The target is homoserine O-acetyltransferase from Lactobacillaceae.

Target sequence: MTVLKLNGFTKNGPENYQVIPRLSLLVLNLMPNKQTTEKQINRLLTEVASPVSVTYMYPETHQWKHGNQRQLAQNYTTLSAIRNNYFDGLIVTGAPLEQLKFSDIDFWQEFVQIRDWSKTHTRSQLFTCWGAQAALYDDYAVPKIDLEQKIFGIYDNQLKTTRLPRSFLMPQSRFSKVDAKDILKVPELEILADNQATGPFFIQSQIANSLYVLGHPEYQADTLINEYQRDKTLAHPTEKPANLSLRNPLASYVRWHNSSLNLYQTWMDKIEEEKYHHERKQIQI

Starting minibinder sequence: GPLTPAFAAQVRRTHAQVERLVAVVANPGAFASPEEYERHVRRHVRELRRLVREARRYVRNREERLVADDYAISAARRGLVGRVNARLWRAQQ

The two are predicted to dock like this:
């Protein structure tokens, strides 16, 4: 698939213009290493059968280190710059903020503004990991519940479809969860997949046209391994990632990466159907 | 059970072909026409399917079978992406 990068740290080559994008995507990148996460998302988008453009944004009210702020302003956009623009889809990344109260996060009010703005300026939103918990809390008062032990590894999430039992393998790296009972209290929310040990994983609001995924579909074969090795050298070493072969990581990767592609493909197919059905109605007189 | 060394070697070979196929699919600009692009995508899909068949000869347990099945899914998905790209490119001409 062709991905036309409208901004970001990675630039287009000439080959990116052979196929015109059918969908415009906006990414709110909340991860500390912007370039790593950007490359992961760009790569995932090249493997989906919908040609897209992608624009990256960051929260400008967050206190970034001096040099980081200048680089972000040169390569990413902000809500204030795009307030009057429309996008077909919004992707919101995770952030290493699970152990903070939402109200203690310096960009929390800007996050609320972006999420509220997205209801009228994007057709659909895909919230991932911390971004999913933040959006569930903001829109529906679903509490974020702190964990004593990190959910860290590859987890098999049971899809709730009654016709086909399907595994939905996904990497997870989080110190928090949402509780099924808190989601079930909200009439427009539906749990699409869960795991008995780790709880709700994949949640939908059809009315808001929003998806909430408590994992990292963009992770690559080495991402959890690198997190483990980084944290192993800290004062508080983390345990080995669950259900991941450190010896044979590609075998684990192919299993869950197909789930990530199916998630993105299904989400983007729905947006494309909605966009071109709606546009045909507006043109047809 | 765990992956046998022989099957793990097949995984590495098969995954290398997934990466080659992804690089072709993501780069339609390397080709002069949608027809040439689609031919190269099909060629790499056939090679990936051949490697999956070879890897299946080494399957000894359920876990290894599931891995081989997922590489077969990978071949089908990238083939689809290539066909969609070629179709959209033709429509732009």
């Amino acid at each position: 698939m062709t991905v036309l990068k409208l901004n970001g740290f990675t630039k287009n080559g000439p080959e990116n213009y052979q196929v015109i994008p059918r969908l415009s995507l906006l990414v709110l990148n909340l991860m500390p290493n912007k370039q790593t996460t950007e490359k992961q998302i760009n790569r995932l988008l090249t493997e989906v059968a919908s040609p897209v453009s992608v624009t990256y944004m960051y929260p400008e009210t967050h206190q970034w280190k001096h040099g980081n702020q200048r680089q972000l302003a040169q390569n990413y956009t902000t809500l204030s710059a795009i307030r009057n623009n429309y996008f077909d889809g919004l992707i919101v990344t995770g952030a290493p903020l699970e152990q903070l109260k939402f109200s203690d996060i310096d960009f929390w009010q800007e996050f609320v503004q972006i999420r509220d703005w997205s209801k009228t300026h994007t057709r659909s939103q895909l919230f991932t990991c911390w971004g999913a918990q933040a959006a569930l809390y903001d829109d529906y008062a679903v509490p974020k519940i702190d964990l004593e032990q990190k959910i860290f590894g590859i987890y098999d999430n049971q899809l709730k479809t009654t016709r086909l039992p399907r595994s939905f393998l996904m990497p997870q790296s989080r110190f928090s969860k949402v509780d099924a009972k808190d989601i079930l209290k909200v009439p427009e929310l539906e749990i699409l997949a869960d795991n008995q040990a780790t709880g709700p994983f994949f949640i939908q609001s059809q009315i808001a046209n929003s998806l909430y995924v408590l994992g990292h579909p963009e992770y690559q074969a080495d991402t959890l391994i690198n997190e483990y090795q980084r944290d192993k050298t800290l004062a508080h070493p983390t345990e080995k990632p669950a259900n991941l072969s450190l010896r044979n990581p590609l075998a684990s990767y192919v299993r869950w990466h197909n789930s990530s592609l199916n998630l993105y493909q299904t989400w983007m197919d729905k947006i494309e159907e909605e966009k071109y059905h709606h546009e045909r109605k507006q043109i047809q007189i | 059970g765990p992956l046998t060394p022989a099957f793990a070697a097949q995984v590495r070979r098969t995954h290398a072909q997934v990466e080659r196929l992804v690089a072709v699919v993501a780069n339609p600009g390397a080709f002069a026409s949608p027809e040439e692009y689609e031919r190269h995508v099909r060629r790499h899909v056939r090679e990936l399917r051949r490697l999956v068949r070879e890897a299946r000869r080494y399957v000894r347990n359920r876990e290894e079978r599931l891995v081989a099945d997922d590489y077969a899914i990978s071949a089908a998905r990238r083939g689809l992406v290539g066909r969609v790209n070629a179709r959209l490119w033709r429509a732009q001409q």

All structures and effects on binding described here were computed, and none was measured in a laboratory.

Trial 1 changed the binder's valine 25 to phenylalanine, leucine 66 to glutamate and glutamine 92 to leucine. Predicted binding was improved over the starting design, and this variant became the reference. In helix 3, Leu66 had only rested against target Arg255, whereas Glu66 paired with its positive charge in a salt bridge. Phe25, in helix 1, gained a backbone hydrogen bond with target Met1, and Leu92 added target Val19 to the existing contact with Ile20. Any of the three could have contributed.

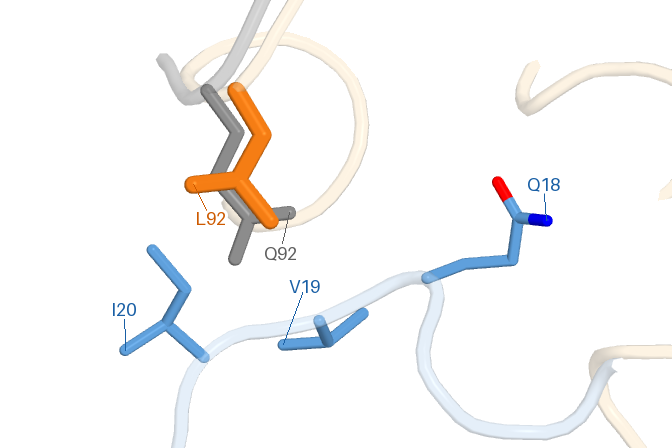
Glutamine 92 to leucine beside target Gln18, Val19 and Ile20, with the old side chain gray, the new one orange and target residues blue. Only one of the repeated predictions is pictured each time, with dashes for its possible hydrogen bonds; the text counts only contacts that most of the models share.

Trial 2 changed valine 22 to lysine and arginine 77 to glutamine. The variant was predicted to bind far more weakly, and no reliable complex emerged. In the reference, Val22 lay against target Arg43 and Glu47, while Arg77 packed against target Leu261 and hydrogen-bonded to its backbone. Lysine may have been repelled by Arg43, or glutamine may have been too short to replace arginine.

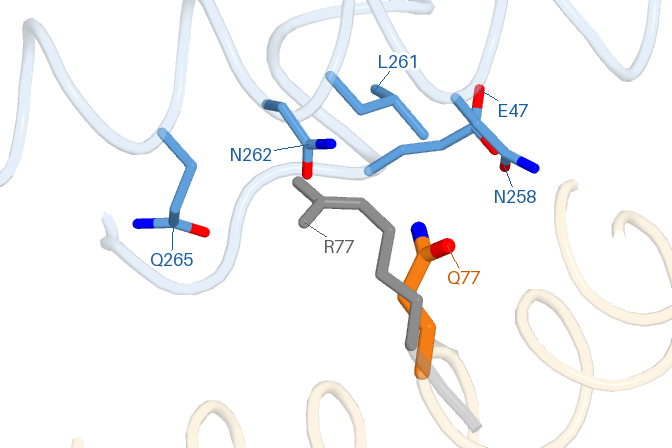
Arginine 77 to glutamine, overlaid on the reference pose, near target Asn258, Leu261 and Asn262.

Trial 3 changed valine 22 to leucine, valine 67 to isoleucine and valine 81 to isoleucine. These were expected to reduce affinity sharply. Leu22 kept target Glu47 but lost Arg43, Ile67 still met target Ala251, and Ile81 touched target Glu47 as well as Ala49. Binder Arg77 lost its hydrogen bond to the Leu261 backbone. These modest shifts did not explain so large a drop.

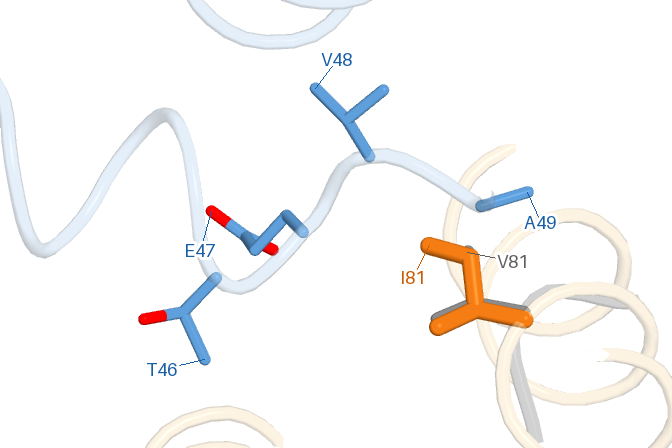
Valine 81 to isoleucine beside target Thr46, Glu47, Val48 and Ala49.

In trial 4, valine 11 became glutamate and arginine 77 became tyrosine. Predicted binding was greatly reduced, and the binder could not be placed with confidence. Val11, in helix 1, had made a nonpolar contact with target Leu250, probably a poor neighbor for a carboxylate. Tyrosine also lacked the flexible reach with which Arg77 had bonded to the target backbone.

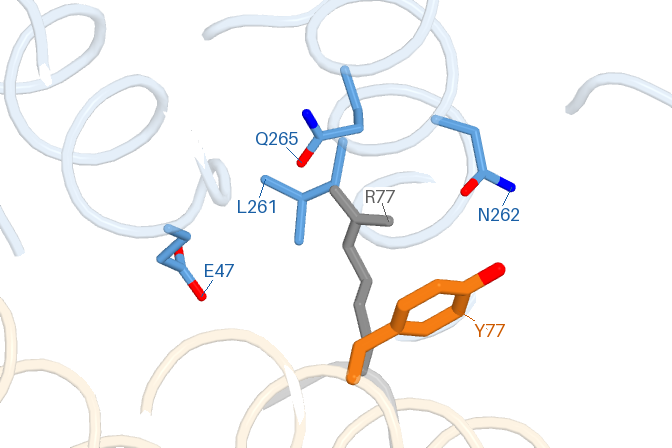
Arginine 77 to tyrosine, overlaid on the reference pose, near target Leu261, Asn262 and Gln265.

Trial 5 changed leucine 3 to valine, tyrosine 37 to phenylalanine and glutamate 66 to glutamine. This design was predicted to bind more weakly. In the N-terminal loop, the shorter Val3 only grazed target Asn248, where leucine had packed. Neutral Gln66 stayed against target Arg255 without the salt bridge. Phe37, in helix 2, made firmer contact with target Met1, which apparently did not compensate.

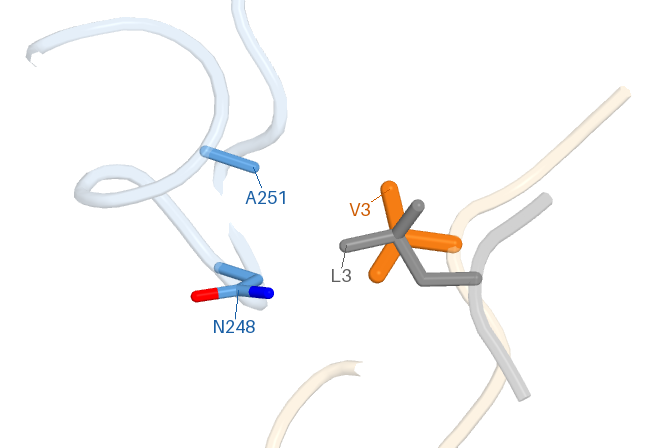
Leucine 3 to valine beside target Asn248 and Ala251.

Trial 6 changed tyrosine 37 to aspartate and glutamate 66 to tyrosine. A large reduction in affinity was expected, though the pose was uncertain. Tyr66 could not offer target Arg255 a negative charge. Tyr37 had hardly reached target Met1, so any harm from aspartate may have arisen within the binder's own fold.

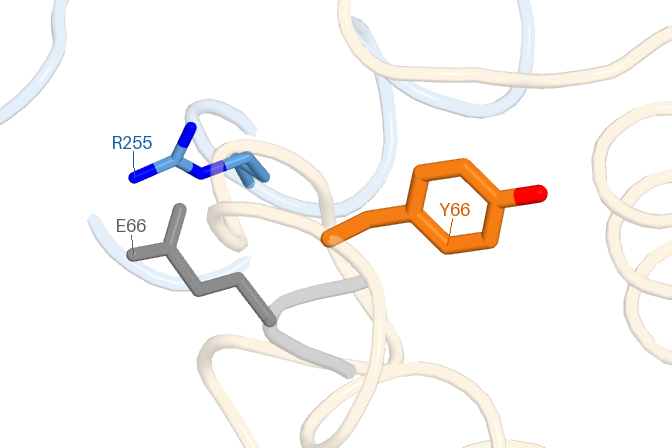
Glutamate 66 to tyrosine, overlaid on the reference pose, near target Arg255.

Trial 7 changed alanine 8 to asparagine, glycine 29 to alanine and glutamate 66 to glutamine. Predicted binding was essentially unchanged, and the reference stayed. Asn8, in helix 1, gained packing and a hydrogen bond with target Asn248, although binder Leu3 lost its contact there. Loop residue 29 gave up its backbone hydrogen bond to target Asn16, and Gln66 only brushed target Arg255. Gains and losses may have cancelled, and the salt bridge at position 66 appeared dispensable in this combination.

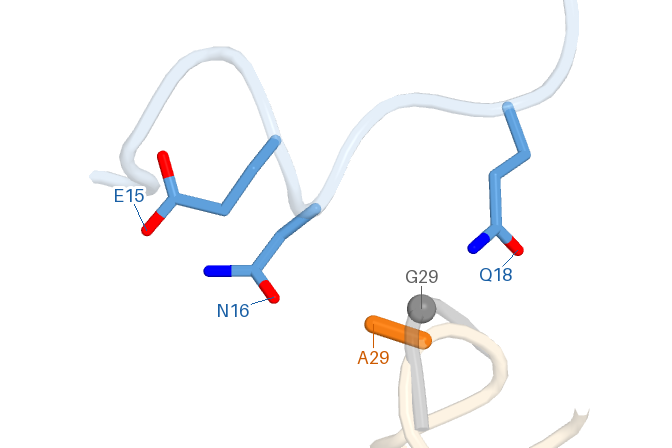
Glycine 29 to alanine beside target Glu15, Asn16 and Gln18.

In trial 8, glutamate 19 became glutamine, phenylalanine 25 became asparagine and valine 84 became leucine. The variant was predicted to bind much more weakly and had no dependable pose. Removing the charge of Glu19 ruled out its salt bridge from helix 1 to target Arg43, one plausible cause. The other changes might have disturbed the Phe25 backbone bond to target Met1 or the fit of Val84 against target Ala49.

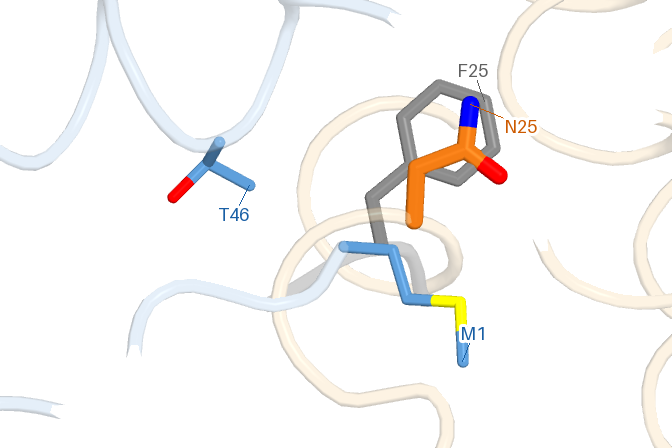
Phenylalanine 25 to asparagine, overlaid on the reference pose, near target Met1 and Thr46.

Trial 9 changed asparagine 85 to tryptophan and tryptophan 89 to methionine, both late in helix 3. Predicted binding was steeply reduced, with no trustworthy placement. Asn85 had sat against target Met1, where a bulky indole may not have fitted. Trp89 had only skimmed that residue, leaving its role unclear.

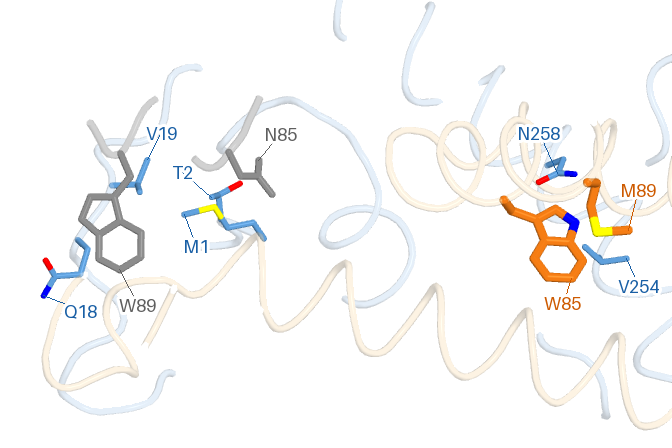
Asparagine 85 to tryptophan and tryptophan 89 to methionine, overlaid on the reference pose, with target Met1, Thr2, Gln18 and Val19.

Trial 10 changed alanine 8 to threonine and valine 67 to glutamine. The pair was expected to reduce affinity greatly, and the modelled complex was unreliable. Ala8 had scarcely met target Asn248, but Val67 had packed against target Ala251. A polar amide may have suited that nonpolar spot poorly, and threonine's branching could have destabilized helix 1.

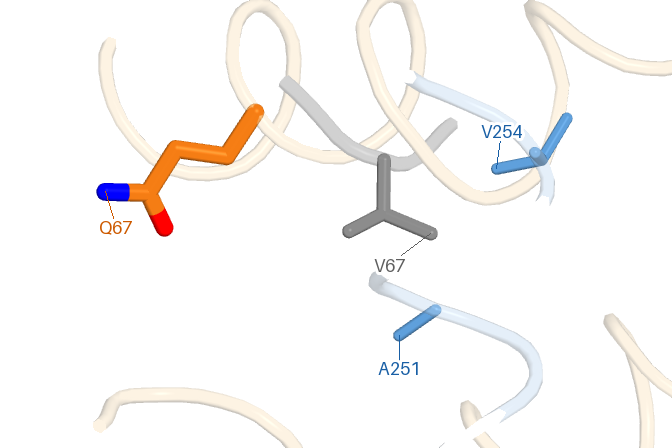
Valine 67 to glutamine, overlaid on the reference pose, near target Ala251 and Val254.

Trial 11 changed alanine 8 to histidine, serine 74 to asparagine and tryptophan 89 to methionine. It too was predicted to bind far more weakly, without a credible pose. All three original residues had touched the target only lightly, so lost contacts explained little. Asparagine may have crowded the space that Ser74 occupied beside target Val254 and Asn258.

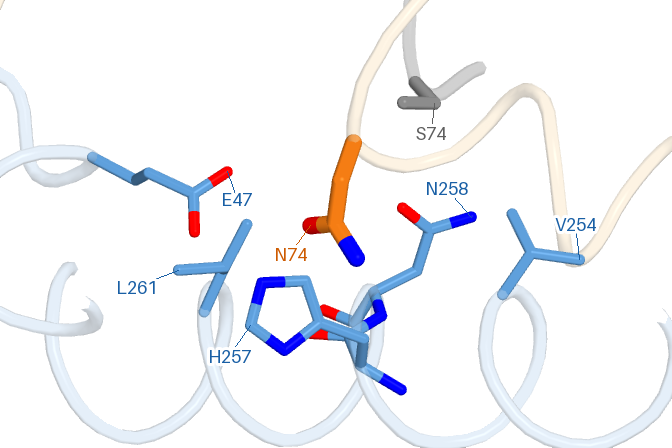
Serine 74 to asparagine, overlaid on the reference pose, near target Val254, His257 and Asn258.

In trial 12, leucine 3 became isoleucine, isoleucine 73 became leucine and serine 74 became alanine. Predicted binding was greatly reduced. Ile3 added target Ala251 to the Asn248 contact, and Leu73 packed more firmly on target Asn258, which Ala74 still grazed. However, the hydrogen bonds from binder Gly29 to target Asn16 and from binder Arg77 to target Leu261 disappeared. The contacts accounted only partly for the result.

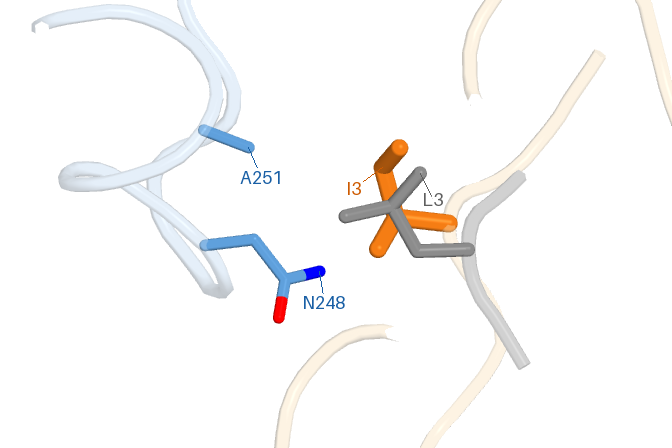
Leucine 3 to isoleucine beside target Asn248 and Ala251.

Trial 13 changed valine 22 to tyrosine, phenylalanine 25 back to valine and leucine 92 back to glutamine. These were expected to enhance affinity, and the variant became the reference. Tyr22 spanned target Arg43, Thr46 and Glu47, its broad ring plausibly covering that polar surface better than valine. Val25 made no lasting contact, while Gln92 kept its packing and hydrogen-bonded to the backbone of target Ile20. Binder Asp70 gained a hydrogen bond to target Asn258. Arg77 again lost its bond to Leu261, so that loss alone was unlikely to explain trials 3 and 12.

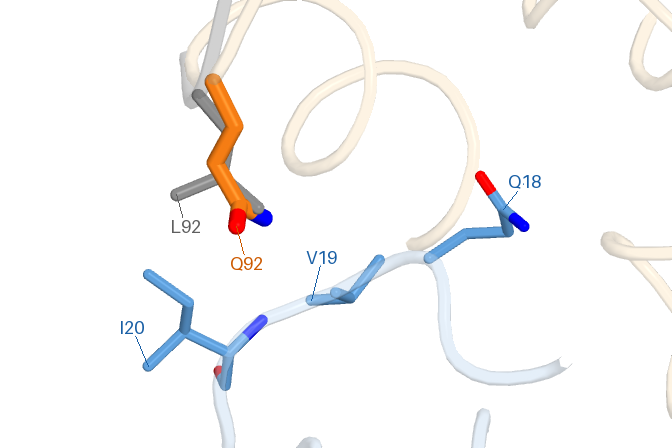
Leucine 92 to glutamine beside target Gln18, Val19 and Ile20.

Trial 14 changed alanine 26 to tyrosine and aspartate 70 to glutamate. The design was predicted to bind more weakly. Tyr26 reached from helix 1 onto target Thr46 and Glu47, but binder Val81 lost contact with target Met1 and Glu47. Glu70 kept its hydrogen bonds to target Asn258 yet lost the salt bridge with Arg255, suggesting that the extra methylene misplaced the charge.

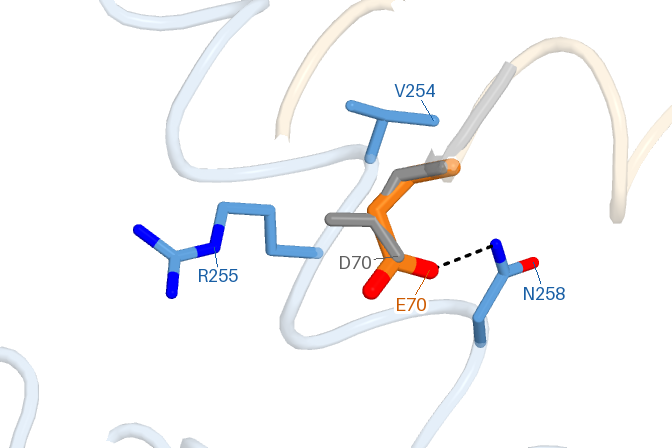
Aspartate 70 to glutamate beside target Val254, Arg255 and Asn258.

Trial 15 changed alanine 8 to leucine and arginine 78 to leucine. Predicted binding was improved, making this the reference. Leu8 packed against target Asn248, which alanine had hardly reached. In helix 3, Arg78 had formed a salt bridge with target Glu47 but also lay near the like charge of Arg43. Leu78 simply packed against Glu47. Relief of repulsion and added packing may both have helped.

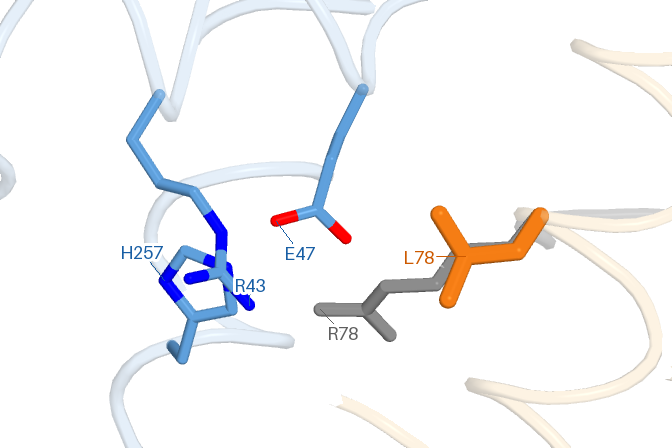
Arginine 78 to leucine beside target Arg43, Glu47 and His257.

Trial 16 changed tyrosine 22 to tryptophan and glycine 29 to proline. Predicted binding was about the same, and neither change was kept. Trp22 still covered target Arg43 and Glu47 and now hydrogen-bonded to Thr46. Pro29, which has no backbone NH, lost the bond to target Asn16, as did binder Phe31, perhaps offsetting any gain.

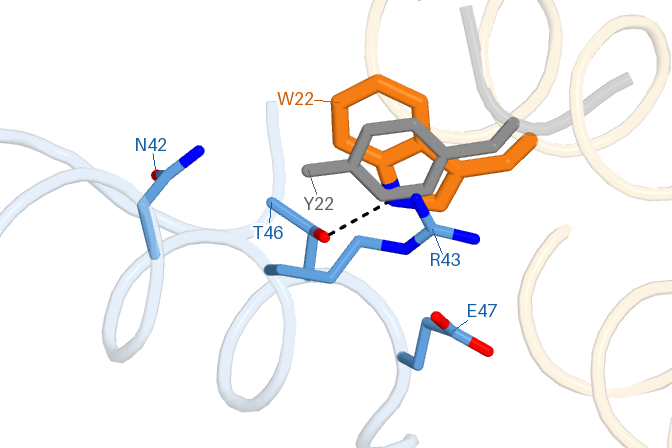
Tyrosine 22 to tryptophan beside target Asn42, Arg43, Thr46 and Glu47.

The best design came from trial 15, differing from the start by Leu8, Tyr22, Glu66 and Leu78. It was predicted to bind far more tightly than the starting design, with a confidently modelled interface.

Final sequence: GPLTPAFLAQVRRTHAQVERLYAVVANPGAFASPEEYERHVRRHVRELRRLVREARRYVRNREEREVADDYAISAARLGLVGRVNARLWRAQQ

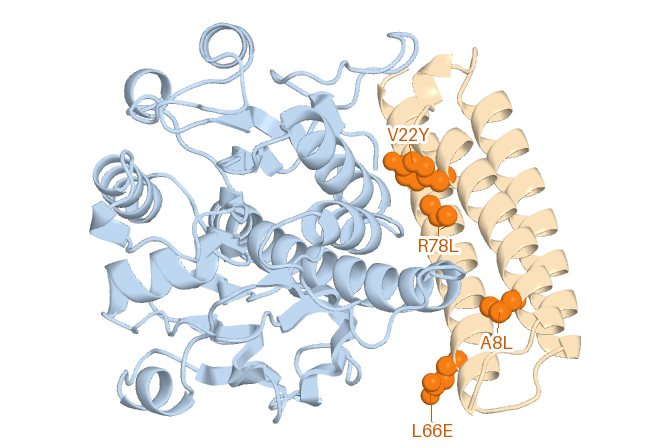
The final complex, with the target pale blue, the binder pale orange and side chains that differ from the start as orange spheres.

Because changes came in groups, the lessons for single positions remained inferences. The predictions favored acidic binder residues facing the target's arginines: Glu19 at Arg43, and Asp70, with the less essential Glu66, at Arg255. They favored an aromatic residue at binder position 22 across target Arg43, Thr46 and Glu47, and leucine over arginine at 78 beside that mixed-charge patch. Nonpolar binder Leu8, Val11 and Val67 covered target Asn248, Leu250 and Ala251. Binder Arg77 held target Leu261 and Asn262, while Gly29, Asn85, Trp89 and Gln92 engaged the target's N-terminal stretch. The predictions argued against combinations that put charged or polar groups at binder positions 11 or 67, neutralized Glu19, lengthened Asp70, replaced Arg77 or Trp89, or added bulk at 74 or 85.